User: A proline in a loop of my target, a response regulator from Alphaproteobacteria, lies against the first helix of an 86-residue minibinder.

The target sequence is: MDLIGKRVLVVEDEAILAMSVEDMIHELGCVVVGPALSAADGEQLARTQALDAAVLDINMGESSSFAIATALHERAIPFGFATGYGRTGVPAEFASVPVLAKPYTGEALGEMLRRLFAVGRA

The starting binder is: NSEEALERFEEFMEYLLKLNRLEIAEANRRGDADARRKERRKIVRRFKRYLRALLDYFSKKLDGEDRKEARKVYEEKLAEVEKDAN

How do they fit together?

Expert: That proline is P103, and binder residues Y15, K18, L19 and L22 gather around it. The binder's second helix meets a target helix bearing I16, M19, S20 and D23. Every structure and outcome here is computed, with no binding measurement behind it. Each variant is compared with the reference, the best design so far, initially your starting binder.

User: Can you tell me whether L22Y makes this a weaker binder?

Expert: Yes, far weaker in the prediction, so the reference stays. Binder L22, in the first helix, rests against target P103, but with tyrosine there is no reliable bound arrangement. The ring may be too bulky for that spot.

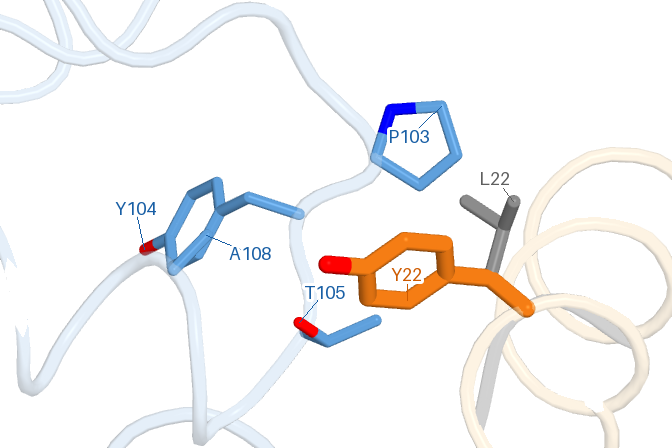
L22Y is overlaid on the reference pose near target P103, Y104 and T105, with the old side chain gray, the new one orange and target residues blue. These views use one predicted model apiece and draw its polar contacts as dashes; the text counts only contacts that most of the models share.

User: Does R71Q reduce binding to the target?

Expert: No, predicted binding holds. Neither arginine nor glutamine keeps contact with the target from this position in the binder's third helix, which probably explains the tie. The reference keeps R71.

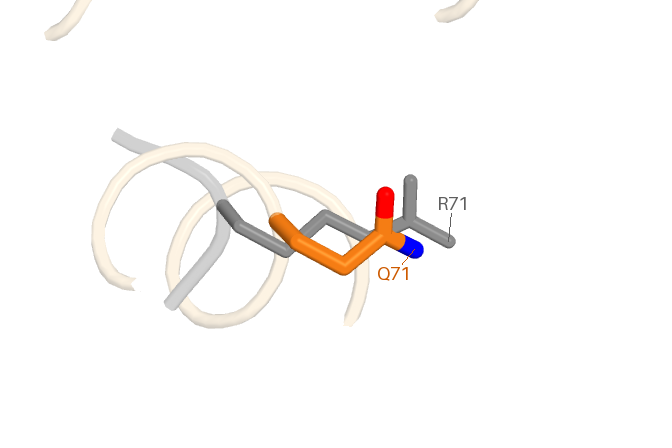
R71Q is shown with no target residue close enough to draw.

User: Is the effect of K18R on affinity positive, negative or null?

Expert: Essentially null, as computed. Arginine leans on target P103 from the first helix just as lysine does, so either long, positive side chain seems to serve. The mutation is not carried forward.

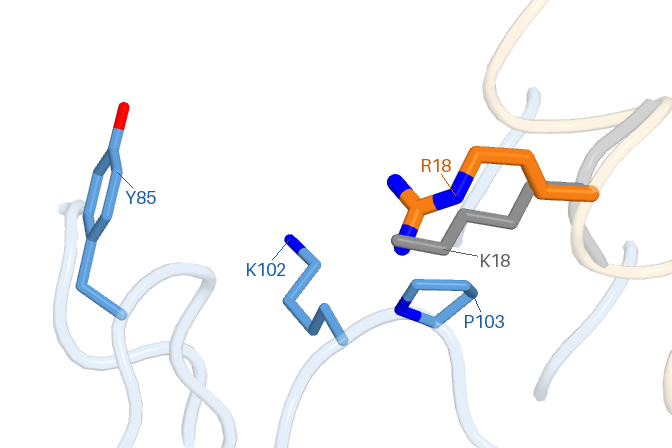
K18R appears with target Y85, K102 and P103.

User: Give a verdict on L22E: tighter, looser or the same binding?

Expert: Much looser, by prediction. Replacing the leucine that touches target P103 leaves the binder without a dependable placement. Burying a charge against proline's nonpolar ring is probably costly. With tyrosine also failing, the position appears to want a moderately sized hydrophobic group, and L22 stays.

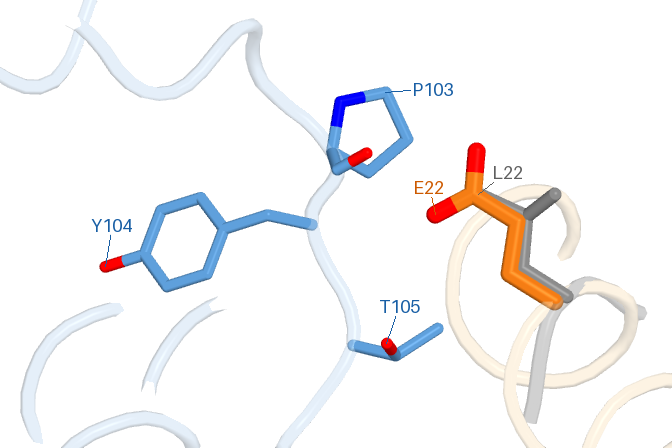
L22E is laid onto the reference pose beside target P103, Y104 and T105.

User: Will E23N let the binder engage the target more strongly?

Expert: No, less strongly in the model, so it is dropped. Binder E23, in the first helix, lies against target T105 and hydrogen-bonds to the backbone of G106. Asparagine only grazes T105 and loses that bond, plausibly because it is too short.

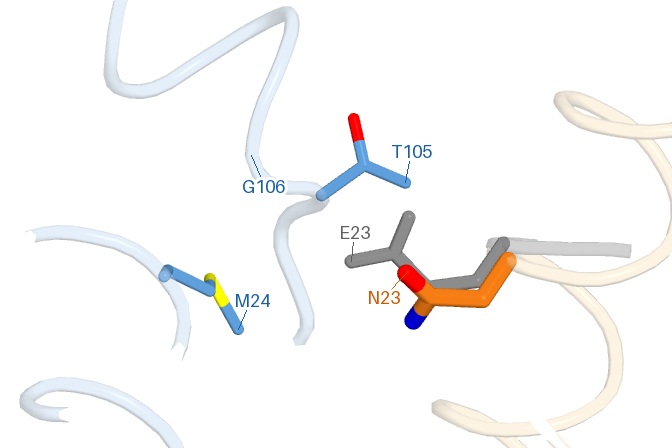
E23N is shown with target M24, T105 and G106.

User: True or false: the L54V variant would outperform the reference in binding.

Expert: False, it is expected to underperform, and L54 stays. Both side chains touch target I16 from the second helix, and binder Y57 even gains a contact with I16. The contacts alone don't explain the loss, though the shorter valine may fit less snugly.

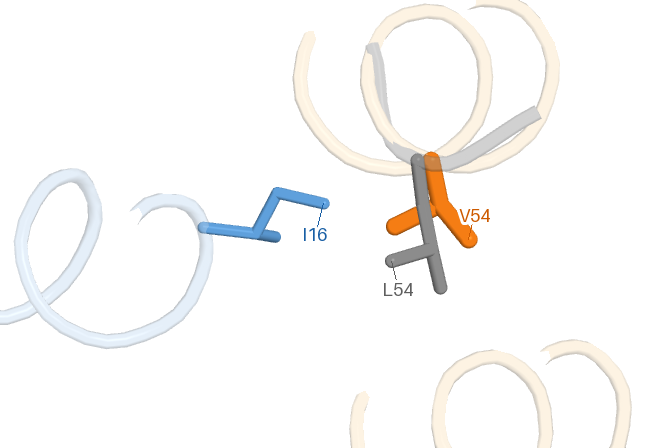
L54V appears beside target I16.

User: I wonder whether R46F makes this a weaker binder.

Expert: Not weaker; it is predicted to be stronger, in fact. Binder R46, in the second helix, lies against target D23. Phenylalanine keeps that contact and also reaches target E27, which binder K42 now touches too. Acidic side chains have carbon stems, and a flat ring may cover them better than arginine does. This variant becomes the reference.

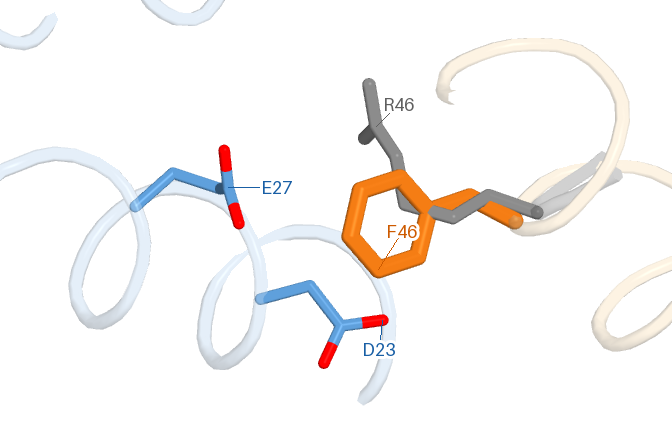
R46F is shown with target D23 and E27.

User: Does E26V together with I43V reduce binding?

Expert: No, the pair increases modelled binding, and both mutations enter the reference. Binder E26, in the first helix, puts a negative charge near target E107. Valine sits against target T105 and E107 without that repulsion, and binder R29 gains a salt bridge to E107. Position 43, in the second helix, has no lasting target contact either way. Charge relief is a plausible cause, but neither mutation is tested alone.

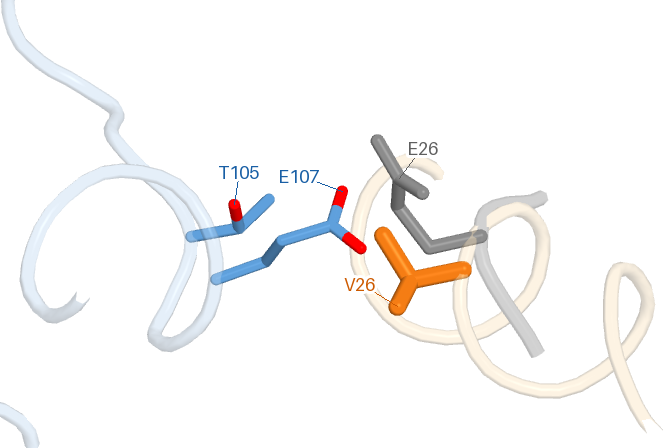
E26V appears with target T105 and E107.

User: Is the combined effect of L22Y and Y50N positive, negative or null?

Expert: Strongly negative for predicted affinity, so neither is kept. In the reference, binder L22 meets target P103, while Y50 in the second helix covers target M19, S20 and D23 and hydrogen-bonds to D23. The variant has no trustworthy bound structure. Since L22Y is already damaging alone, the share due to Y50N is unknown.

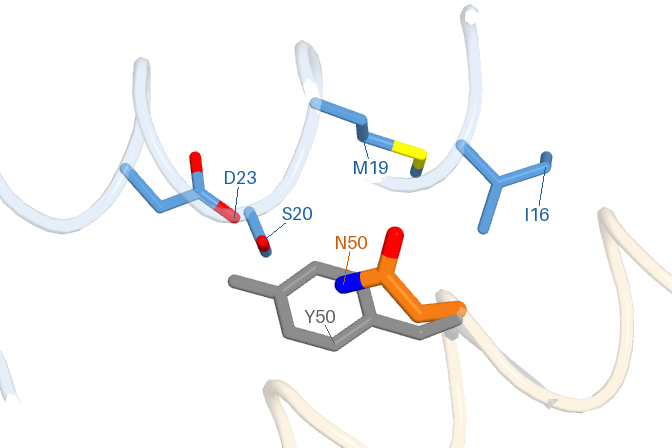
Y50N is overlaid on the reference pose near target I16, M19, S20 and D23.

User: What is the verdict on E23Y: tighter, looser or the same?

Expert: Far looser, as modelled, and E23 remains. The glutamate's contacts with target T105 and G106 give way to an uncertain placement of the whole binder. Taken with E23N, this suggests that glutamate's reach and its carboxylate, a good acceptor for a backbone NH, both suit this loop.

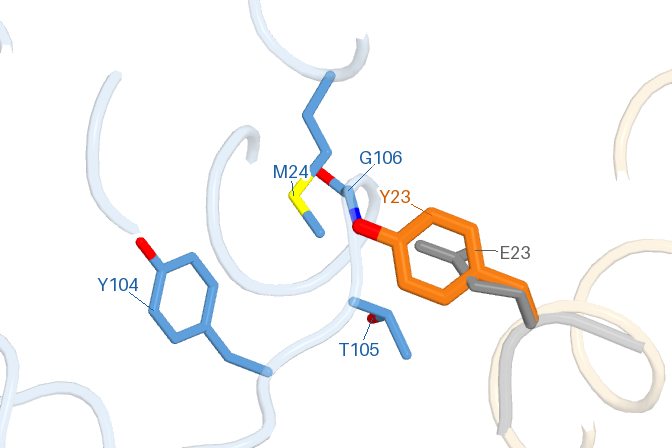
E23Y is laid onto the reference pose by target M24, Y104, T105 and G106.

User: Will L19M make the binder hold the target more strongly?

Expert: No, about as strongly, by prediction. Binder L19, in the first helix, spans target M24 and P103, while methionine keeps only P103. A flexible nonpolar chain is apparently an adequate substitute, but the reference retains leucine.

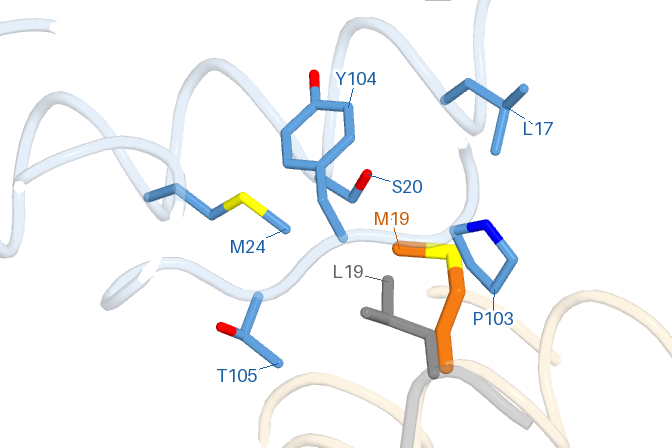
L19M appears among target L17, S20, M24 and P103.

User: True or false: L19F would bind better than the reference.

Expert: False, it is predicted to fall far short and is set aside. Leucine fits against target M24 and P103, whereas phenylalanine yields no convincing complex. Since methionine is tolerated, the likely trouble is the ring's rigid bulk.

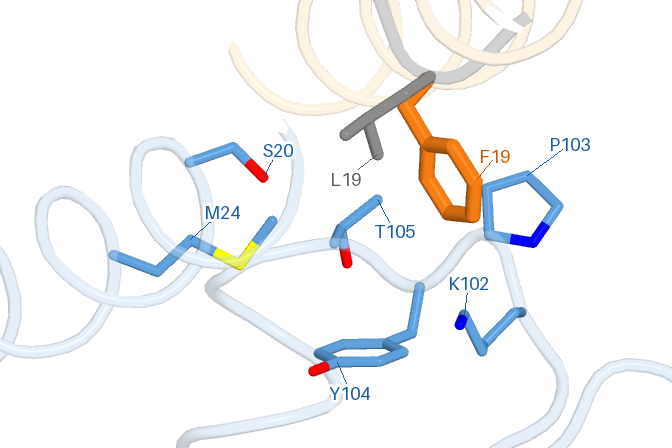
L19F is overlaid on the reference pose near target S20, M24, P103 and Y104.

User: Might F12V make this a weaker binder?

Expert: Not weaker; computed binding is stronger, and this becomes the reference. Binder F12, in the first helix, touches target E14 and L17. Valine keeps only E14, while binder L16 picks up L17 and binder K42 loses its packing against target E27. The smaller side chain may let the helix settle more comfortably.

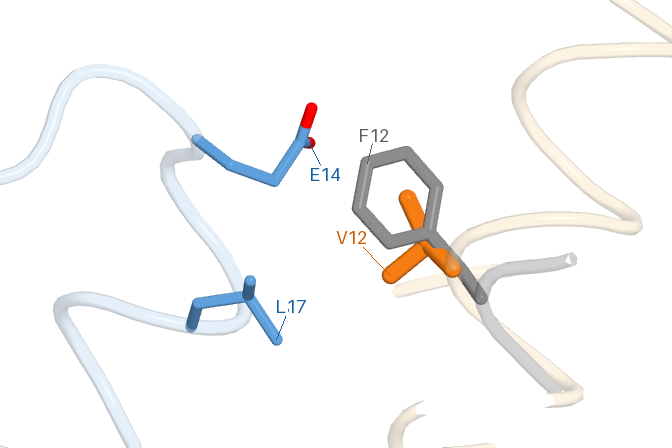
F12V is shown with target E14 and L17.

User: Do E3D and K48E together reduce binding?

Expert: No, binding is expected to hold. These positions, in the binder's first and second helices respectively, make no persistent target contact before or after, which may be why even a charge reversal is tolerated. Neither mutation is adopted.

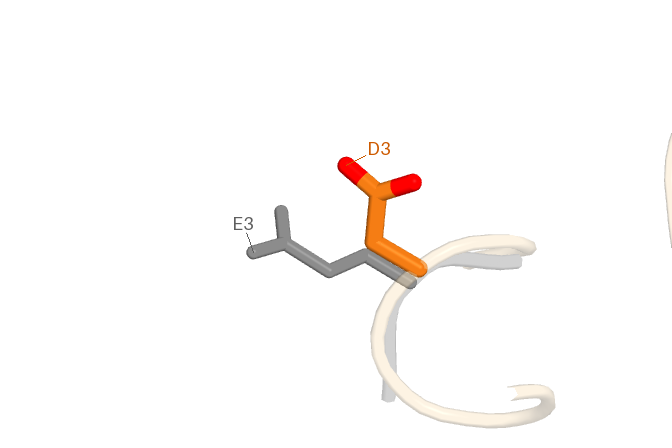
E3D is shown with no target residue near enough to include.

User: Is Y50H positive, negative or null for affinity?

Expert: Strongly negative in the prediction, so Y50 is retained. The binder's tyrosine covers target M19, S20 and D23 and hydrogen-bonds to D23, but with histidine the binder's position becomes uncertain. The smaller ring probably cannot supply both that coverage and the reach to D23.

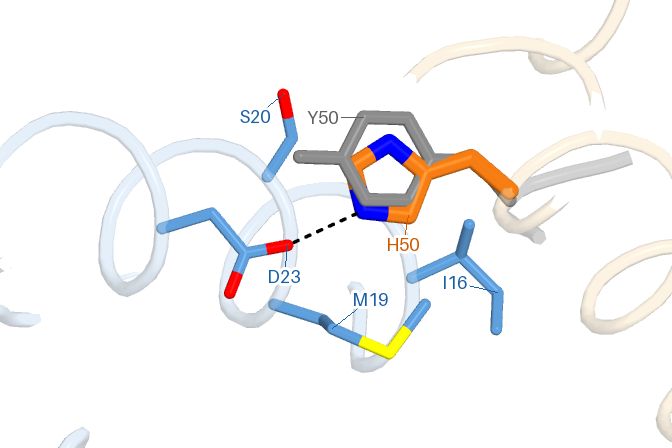
Y50H is shown with target I16, M19, S20 and D23.

User: Your verdict on F58Y: tighter, looser or unchanged?

Expert: About the same, as modelled. Binder F58, in the second helix, just brushes target E14, and tyrosine's hydroxyl adds a hydrogen bond to it. That bond may merely repay the cost of displacing water. The reference keeps F58.

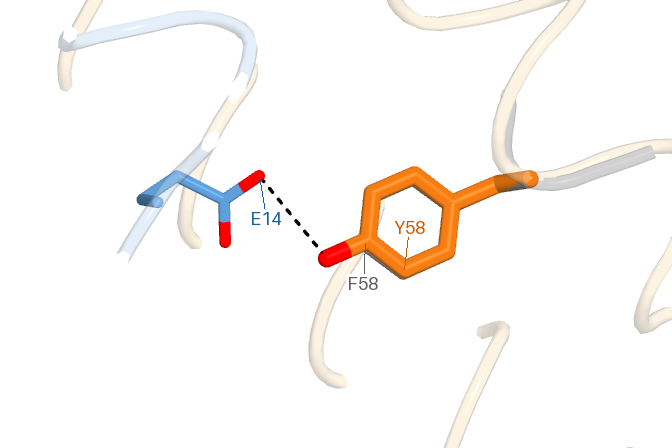
F58Y appears beside target E14.

User: Will Y15K let the binder grip the target more strongly?

Expert: No, much less strongly, as computed, so Y15 stays. From the first helix, this tyrosine lies across target L17, K102 and P103, and with lysine no clear bound arrangement emerges. Losing the broad ring and bringing a positive charge near K102 could both contribute.

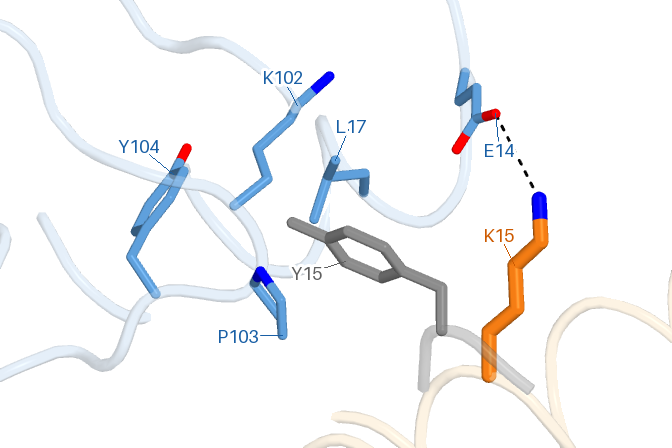
Y15K is shown with target L17, K102 and P103.

User: True or false: the A53Y variant would beat the reference in binding.

Expert: False, it is predicted to do far worse and is dropped. Binder A53, in the second helix, touches target M19. Tyrosine makes no lasting target contact, and binder L16 also loses its hold on target L17. The large ring probably finds no room and shifts the binder.

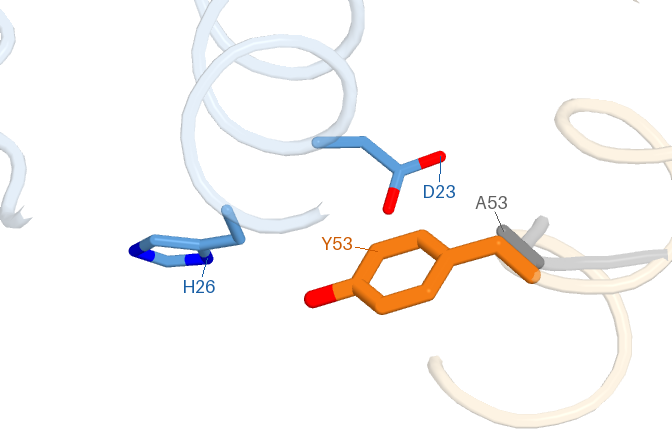
A53Y appears near target D23 and H26, with the reference binder laid onto the variant's pose.

User: Which design is best overall, and what does this target want from a binder?

Expert: The best carries F12V, E26V, I43V and R46F. It is predicted to bind far better than the start, with a confidently modelled interface.

Its sequence is: NSEEALERFEEVMEYLLKLNRLEIAVANRRGDADARRKERRKVVRFFKRYLRALLDYFSKKLDGEDRKEARKVYEEKLAEVEKDAN

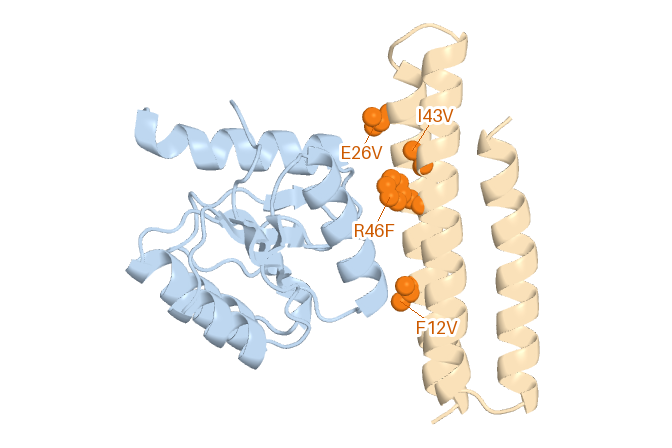
The whole final complex is shown with the target pale blue, the binder pale orange and side chains that differ from the start as orange spheres.

Around target P103, the predictions favor a broad ring at binder position 15, leucine or methionine at 19 and leucine at 22, with glutamate at 23 reaching the backbone of target G106. Against the target helix, they favor phenylalanine at binder position 46, tyrosine at 50 bonding to target D23, a small residue at 53 and leucine at 54. Valine is preferred to phenylalanine at binder position 12, and possibly to glutamate at 26. Positive binder residues R8, R29, K42 and R49 pair with target E14, E107, E27 and D23 respectively, though no mutation tests them.

The predictions argue against aromatic bulk at binder positions 19, 22, 23 and 53, lysine at 15, glutamate at 22, and shorter side chains at 23, 50 and 54.